Client: The target is the putative catalytic core domain of a MazG NTP pyrophosphohydrolase from Chloroflexota, and the binder is a 74-residue minibinder.

The target sequence: MKTEIIQEYYRQRGLSWPDHKSALLFYLSEVGELAEAYLAIQPAELTQEEQELLINFAKLGLEADEIVSRKPGWIRNNDRIRKENIAHEAADCNMMLSVFLETFCGQSVDDALLEKMALKLGHPINPIE

The starting design: MSDEESKEIIKKLRENSELVAKIKNPEYLALVVIVVAGKLFKRYAKALQKGDPNADRHADEVLEILSDLLKRLR

Folding the sequences together gives this model.
Amino acid sequence: MKTEIIQEYYRQRGLSWPDHKSALLFYLSEVGELAEAYLAIQPAELTQEEQELLINFAKLGLEADEIVSRKPGWIRNNDRIRKENIAHEAADCNMMLSVFLETFCGQSVDDALLEKMALKLGHPINPIE
Amino acid sequence: MSDEESKEIIKKLRENSELVAKIKNPEYLALVVIVVAGKLFKRYAKALQKGDPNADRHADEVLEILSDLLKRLR
């Protein structure tokens, strides 16, 4: 993802560009939100104990009135909304990982990925025509 | 994060430890651990962003909470 677009998004939102420690923690939090969104698509497959555990642990990060209103929502959301939410959480993961890598290493995720693939292959992945 | 918030999180982890042991699907258990960790990281990251004077002092506490949670999965 291009860092310039993300920097402009931060500017338009009035957000401070985070230091690398905060960026890493925000990235890890978005991974948690992605996992939560994935588990929400499985409510018919969760045991009663698993549902209770997710509700109890969800309370660690939410205000009490927010927890009460969200229990019915994430259990009863339709598949389209859940899949769209998963995609948005995955996009947030990608954004925060890009912020972290730029902040700590001064590198884009795309460039780091291409470099890693070339090392594994012994040549660039795309023979460009 | 305050001392009281950390104690409340640890108390909730202890109260739910028996439920964690009853999870039969190990993939769901791993995802639940990740959800909990993510919520703790978000709270800590917000404290750093706001300049909470206790944020840096509680960084090790976040790592201790996560370590305790992972030990319960063994």
């Amino acid at each position: 993802m291009k860092t310039e677009i993300i920097q402009e998004y931060y500017r338009q939102r009035g957000l401070s560009w985070p230091d690398h420690k905060s960026a890493l923690l925000f990235y890890l939090s978005e991974v948690g939100e992605l996992a939560e969104a994935y588990l929400a698509i499985q409510p018919a497959e969760l045991t009663q104990e698993e549902q209770e555990l997710l509700i109890n642990f969800a309370k660690l990060g939410l205000e009490a009135d927010e927890i009460v209103s969200r229990k019915p929502g994430w259990i009863r959301n339709n598949d389209r909304i859940r899949k769209e939410n998963i995609a948005h959480e995955a996009a947030d993961c990608n954004m925060m990982l890009s912020v972290f890598l730029e902040t700590f290493c001064g590198q884009s995720v795309d460039d780091a990925l291409l470099e890693k693939m070339a090392l594994k292959l012994g040549h660039p992945i795309n023979p460009i025509e | 994060m305050s001392d009281e918030e950390s104690k409340e999180i640890i108390k909730k982890l202890r109260e739910n430890s028996e439920l964690v042991a009853k999870i039969k699907n190990p993939e769901y258990l791993a995802l639940v651990v990740i959800v909990v960790a993510g919520k703790l990281f978000k709270r800590y990251a917000k404290a750093l962003q706001k300049g909470d004077p206790n944020a840096d002092r509680h960084a090790d506490e976040v790592l201790e909470i996560l370590s305790d949670l992972l030990k319960r999965l063994r």

How do they sit together?

Consultant: All structures and outcomes here come from computation, with nothing measured in a laboratory. The binder's first helix lies along target Leu53, Phe57 and Leu60, and binder Asn16 hydrogen-bonds to target Asn56. Its second helix covers a broad, largely hydrophobic surface that includes target Leu25, Phe26, Leu39 and Phe57. There, binder Lys39 and Lys42 form salt bridges with target Glu36 and Glu33, respectively.

Client: Each mutant is built on the running best, initially this binder. What does arginine in place of Leu19 do?

Consultant: Predicted binding is about the same. On the first helix, leucine rests against target Glu49, Glu52 and Leu53, whereas arginine only grazes Leu53 and forms no salt bridge with either glutamate. The lost contacts seem dispensable, and the running best stays.

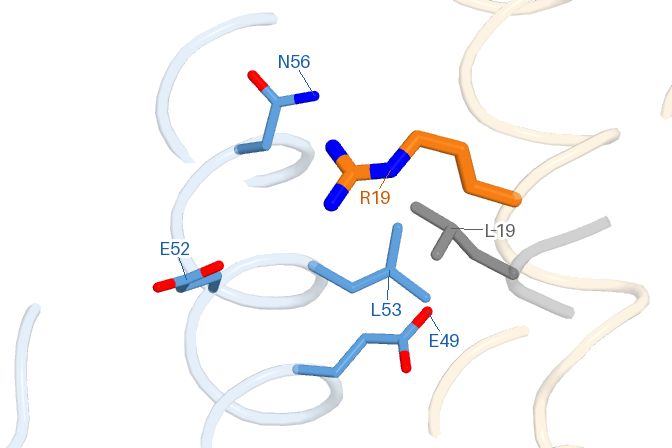
Arginine (orange) in place of binder Leu19 (gray), with target Glu49, Glu52, Leu53 and Asn56 in blue. In every panel, a dashed line is a polar contact in that particular model; the description keeps to bonds found in a majority of the models.

Client: And histidine in place of Lys46?

Consultant: The modelled interaction holds steady. From the second helix, either side chain lies against target Phe26, so the histidine ring apparently offers no more than lysine's carbon chain.

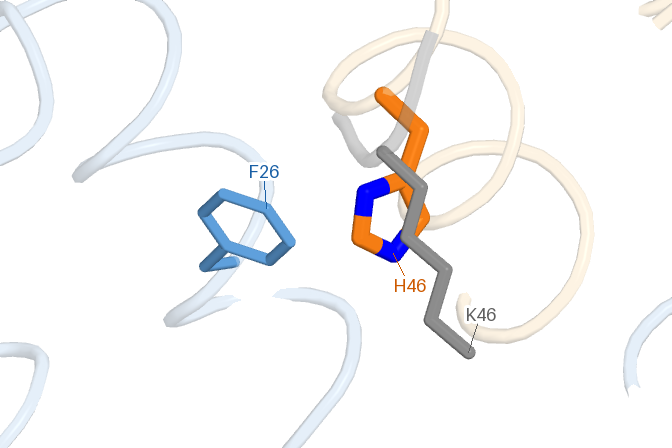
Histidine in place of binder Lys46, with target Phe26.

Client: What about glutamine in place of Lys12?

Consultant: The calculation has no real preference. Both residues meet target Leu60 from the first helix, which suggests that this contact does not need a positive charge.

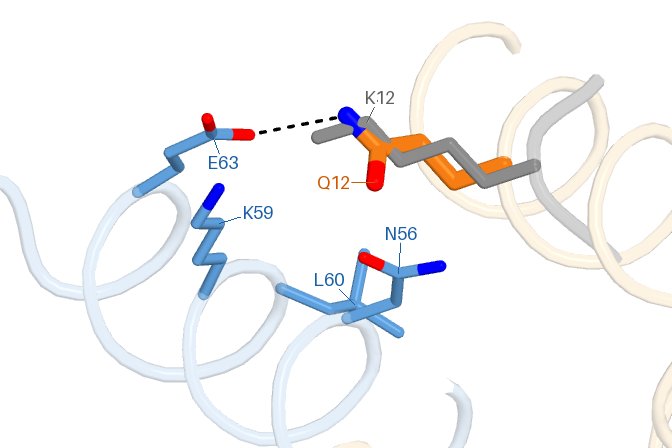
Glutamine in place of binder Lys12, with target Asn56, Lys59, Leu60 and Glu63.

Client: How does serine in place of Gly38 fare?

Consultant: It is predicted to impair binding. This second-helix glycine lightly touches target Leu28, Ser29 and Gly32, where even a small side chain may not fit. The mutant cannot be placed reliably on the target, so crowding is only an inference. Glycine stays.

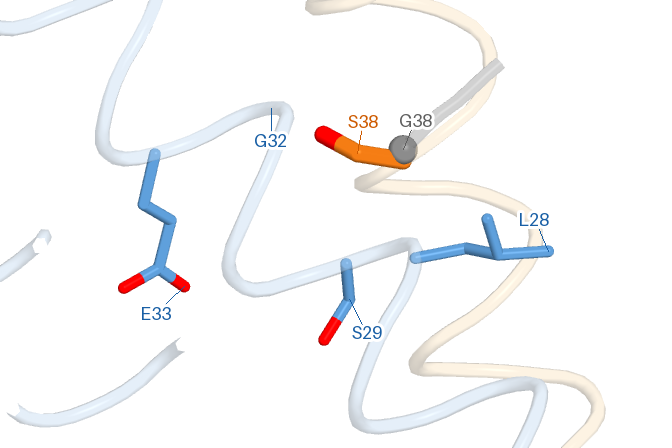
Serine in place of binder Gly38, with target Leu28, Ser29, Gly32 and Glu33.

Client: And tyrosine in place of Lys46?

Consultant: That mutant is about as likely to bind, by the model. Tyrosine meets target Phe26, as lysine and histidine do. Pairing aromatic rings can be useful, but it brings no evident gain here.

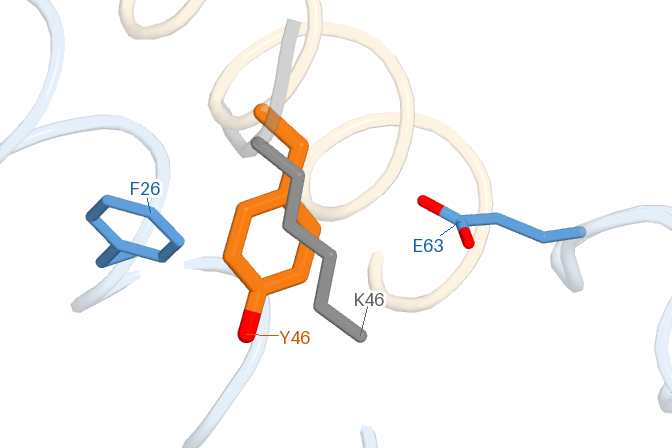
Tyrosine in place of binder Lys46, with target Phe26 and Glu63.

Client: What happens with methionine in place of Ile9?

Consultant: The predicted stability of the complex hardly moves. The more flexible methionine keeps isoleucine's hydrophobic contact from the first helix to target Leu60. Binder Arg43 loses its hydrogen bond to that leucine's backbone, at no apparent net cost.

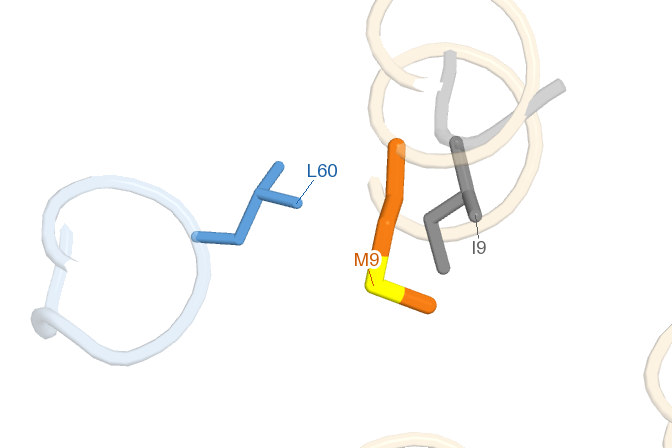
Methionine in place of binder Ile9, with target Leu60.

Client: Leucine in place of Ile34?

Consultant: The substitution is neutral in the calculation. Both isomers sit against target Val31 and Ala35 from the second helix, so this patch seems indifferent to where the side chain branches.

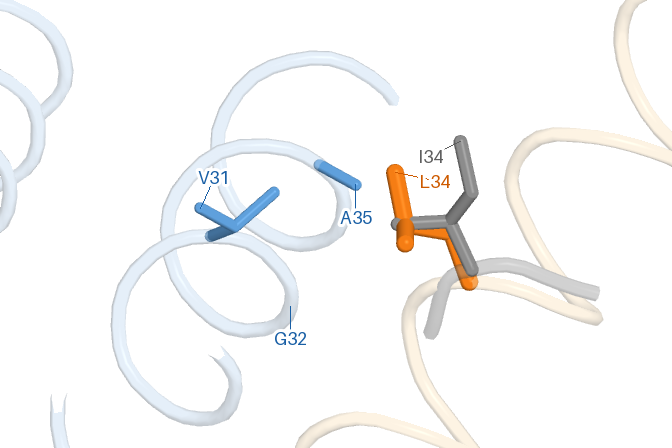
Leucine in place of binder Ile34, with target Val31, Gly32 and Ala35.

Client: What of leucine in place of Tyr28?

Consultant: Expected binding stays level. Early in the second helix, tyrosine touches target Leu39 and Leu46 and hydrogen-bonds to target Glu45. Leucine keeps both hydrophobic contacts and reaches target Glu50, while the hydrogen bond and some packing elsewhere disappear. The hydroxyl looks inessential, and the starting design remains the running best.

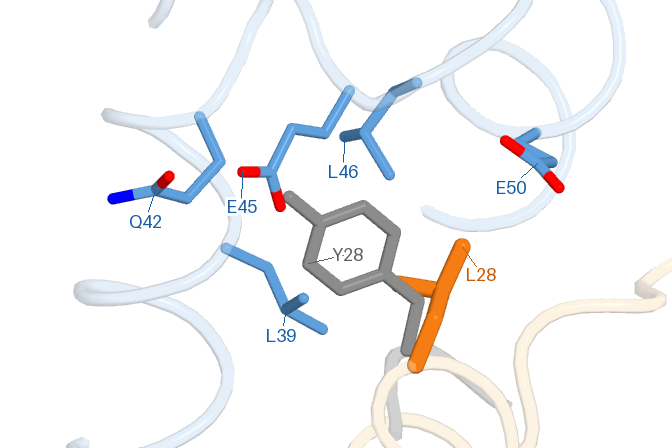
Leucine in place of binder Tyr28, with target Leu39, Glu45, Leu46 and Glu50.

Client: And arginine in place of Leu48?

Consultant: The modelled interaction gets much stronger. Near the end of the second helix, leucine contacts only target Lys21. Arginine keeps that contact, adds target Ser22 and forms a salt bridge with target Asp19. A long, positively charged side chain probably suits this polar spot better. Contacts also shift elsewhere, with binder Asn16 losing its hydrogen bond. This mutant becomes the running best.

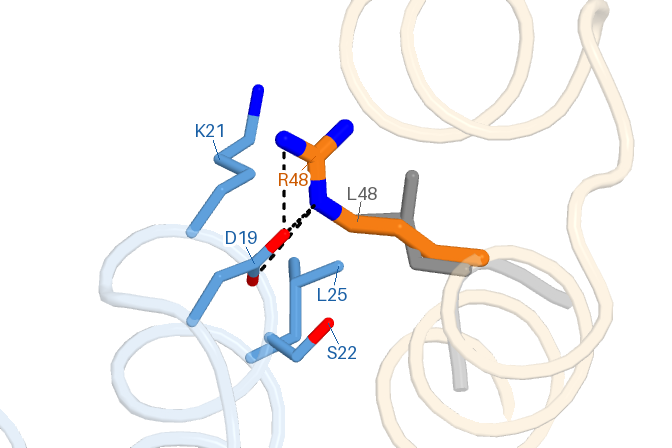
Arginine in place of binder Leu48, with target Asp19, Lys21, Ser22 and Leu25.

Client: What does arginine in place of Glu5 do?

Consultant: It leaves predicted binding much as it is. Neither side chain, near the start of the first helix, makes a lasting contact with the target, which may be why reversing the charge matters so little.

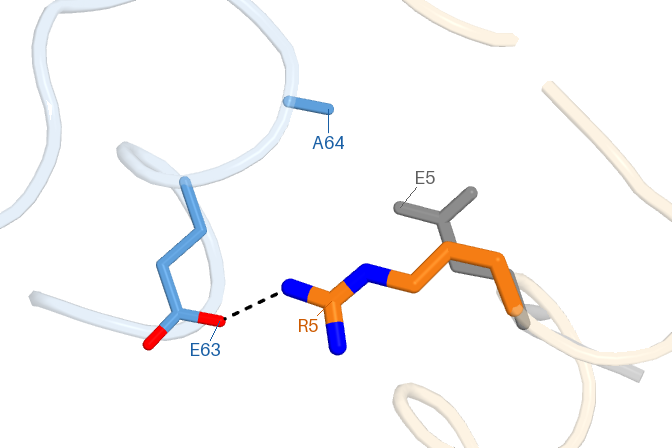
Arginine in place of binder Glu5, with target Glu63 and Ala64.

Client: How about alanine in place of Val33?

Consultant: It is predicted to stabilize the complex. Both residues contact target Phe57 from the second helix, and binder Ile34 loses its contact with target Ala35, so the contacts do not explain the gain. Alanine favors helices more than valine does and may fit more easily beside the ring. It joins Arg48 in the running best.

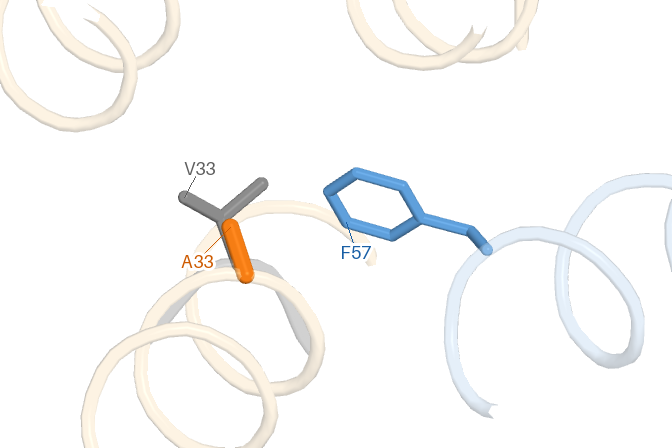
Alanine in place of binder Val33, with target Phe57.

Client: And alanine in place of Val32?

Consultant: The calculation rates the two about equally. In the running best, this second-helix valine nestles against target Leu54 and Trp74, while alanine only brushes those and target Leu39 and Phe57. Looser packing may offset any benefit to the helix. Valine stays.

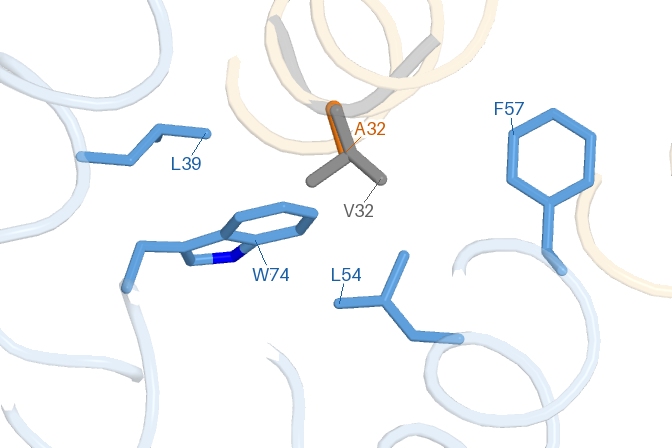
Alanine in place of binder Val32, with target Leu39, Leu54, Phe57 and Trp74.

Client: What happens with leucine in place of Arg48?

Consultant: That mutant is far less likely to bind, by the model. Arginine supplies a salt bridge to target Asp19, a hydrogen bond to target Ser22 and contact with target Lys21. Leucine's side chain can form neither polar bond, and the binder's placement becomes uncertain. The reversal supports the importance of arginine, which is kept.

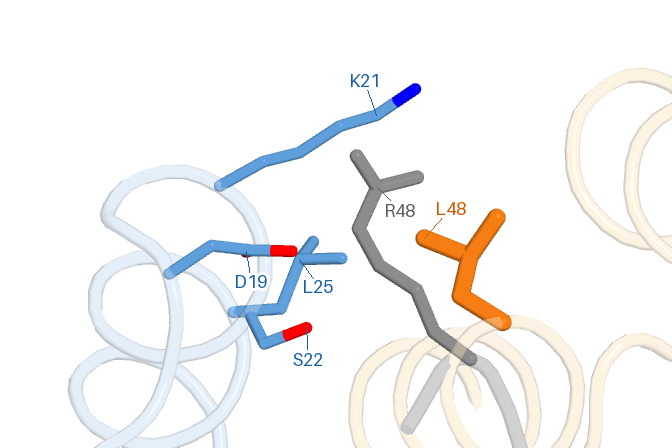
Leucine in place of binder Arg48, with target Asp19, Lys21, Ser22 and Leu25.

Client: Alanine in place of Val36?

Consultant: This is predicted to improve binding. From the second helix, valine touches target Phe57 and Ala58, and alanine only Phe57. Binder Asn16 gains target Leu53 and Asn56, and binder Leu29 gains target Glu50, while some contacts with target Leu54 and Leu60 go. Less bulk may let the helices settle differently around the ring. The running best now carries Ala33, Ala36 and Arg48.

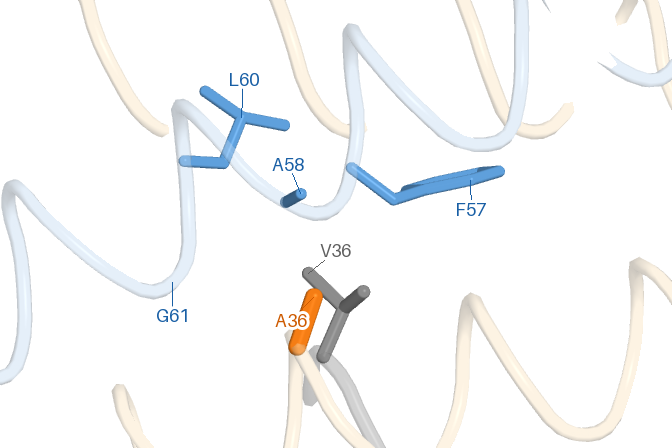
Alanine in place of binder Val36, with target Phe57, Ala58, Leu60 and Gly61.

Client: What about leucine in place of Asn16?

Consultant: The modelled interaction gets weaker. On the first helix, asparagine touches target Leu53, Asn56 and Phe57 and hydrogen-bonds to Asn56. Leucine trades target Leu53 for Leu60 and cannot make that bond, a plausible cause of the decline. Asparagine is retained.

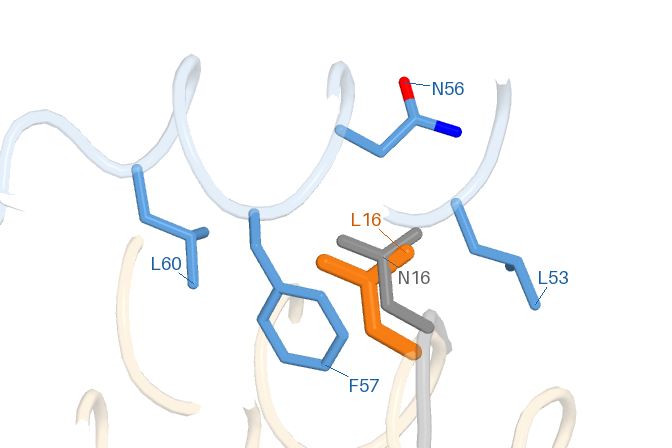
Leucine in place of binder Asn16, with target Leu53, Asn56, Phe57 and Leu60.

Client: And tyrosine in place of Leu63?

Consultant: It is strongly disfavored by the calculation. This third-helix leucine only skims target Leu28, and tyrosine finds no consistent partner on the target. Farther away, binder Asn16 and Leu29 lose contacts while others form with target Leu54. The larger ring may disturb the binder's own packing, though the contacts alone do not explain so large a drop. Leucine stays.

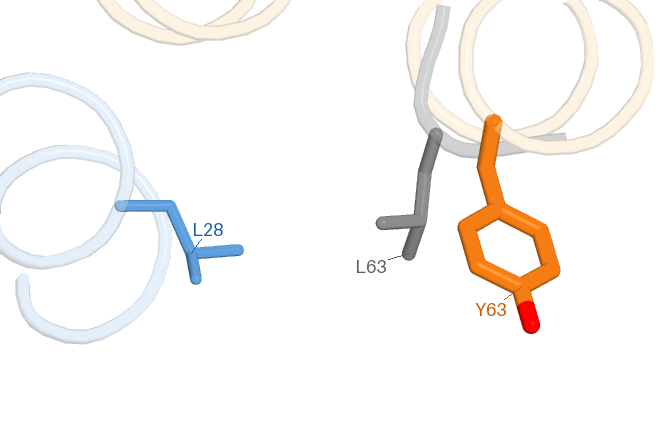
Tyrosine in place of binder Leu63, with target Leu28.

Client: How does alanine in place of Val35 fare?

Consultant: Predicted affinity is essentially unchanged. The second-helix valine meets target Ala35 and Glu36. Alanine keeps only the latter, while binder Val32 picks up target Leu39, perhaps compensating. The substitution is not carried forward.

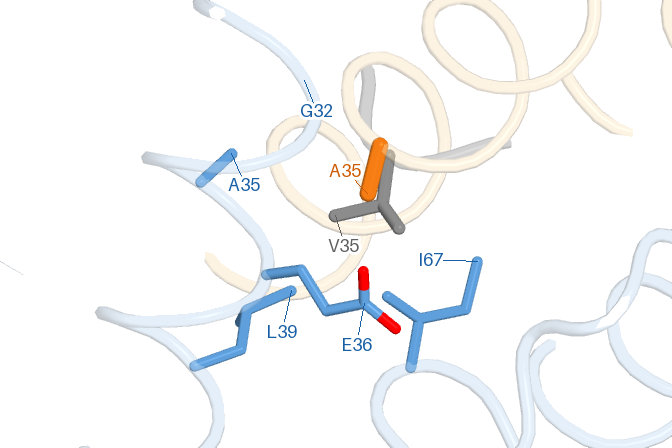
Alanine in place of binder Val35, with target Gly32, Ala35, Glu36 and Leu39.

Client: Leucine in place of Ile9?

Consultant: The model sees little difference. In the running best, isoleucine leans on target Glu63, whereas leucine makes only glancing contact with target Leu60. Together with the methionine mutant, this suggests a position that accepts various hydrophobic shapes.

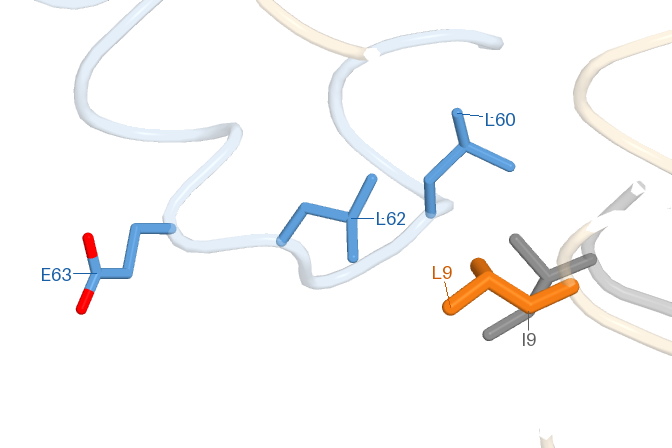
Leucine in place of binder Ile9, with target Leu60, Leu62 and Glu63.

Client: What does phenylalanine in place of Lys42 do?

Consultant: The complex is predicted to be about as stable. From the second helix, lysine touches target Ser29 and forms a salt bridge with target Glu33. Phenylalanine gives up both and meets target Phe26, so aromatic packing may replace what the charge pair contributes. Lysine stays.

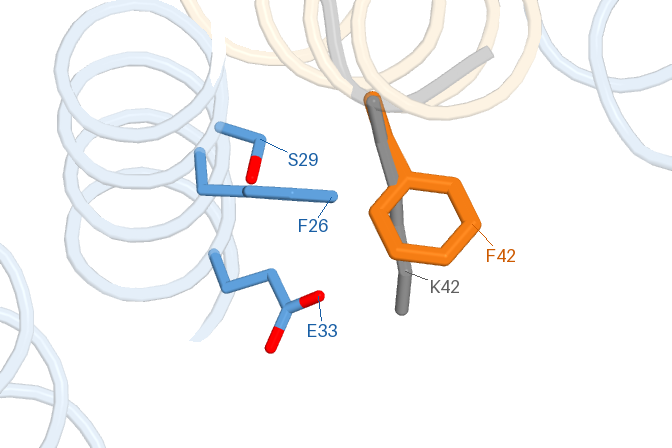
Phenylalanine in place of binder Lys42, with target Phe26, Ser29 and Glu33.

Client: Which design comes out best overall?

Consultant: The one with alanine in place of Val33, alanine in place of Val36 and arginine in place of Leu48. It is predicted to bind far better than the starting design, and its interface is modelled with confidence.

Its sequence: MSDEESKEIIKKLRENSELVAKIKNPEYLALVAIVAAGKLFKRYAKARQKGDPNADRHADEVLEILSDLLKRLR

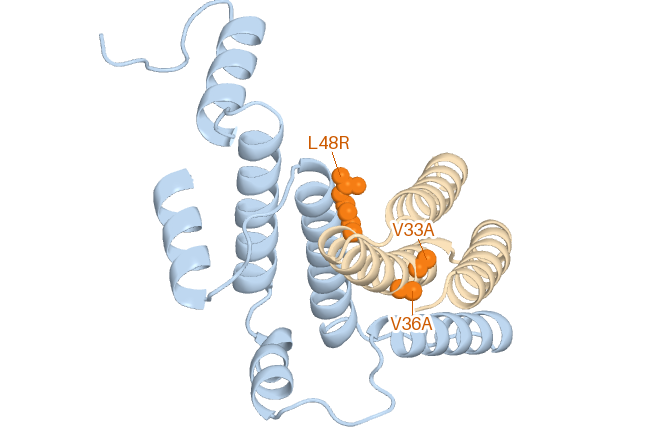
The whole final complex, with the target pale blue, the binder pale orange and the substituted binder side chains Ala33, Ala36 and Arg48 as orange spheres.

Client: So what does this target want from a binder?

Consultant: The predictions favor a largely hydrophobic helical face with well-placed polar partners. The clearest gain comes from arginine at binder position 48, facing target Asp19 and Ser22. Around target Phe57, they favor alanine over valine at binder positions 33 and 36, although the same trimming at 32 or 35 gains nothing. At binder position 16, they prefer asparagine, which can hydrogen-bond to target Asn56.

In the final model, binder Leu13, Val20 and Leu29 also surround target Phe57, binder Phe41 and Ala45 cover target Leu25, and binder Asp56 and Asp60 pair with target Lys21, but no mutant tests those roles. Binder positions 5, 9, 12, 19, 28, 34, 42 and 46 tolerate the substitutions tried without benefiting. The predictions advise against leucine at binder position 16 or 48, serine in place of Gly38 and tyrosine in place of Leu63. Those last two suggest that a residue can matter even when it hardly contacts the target.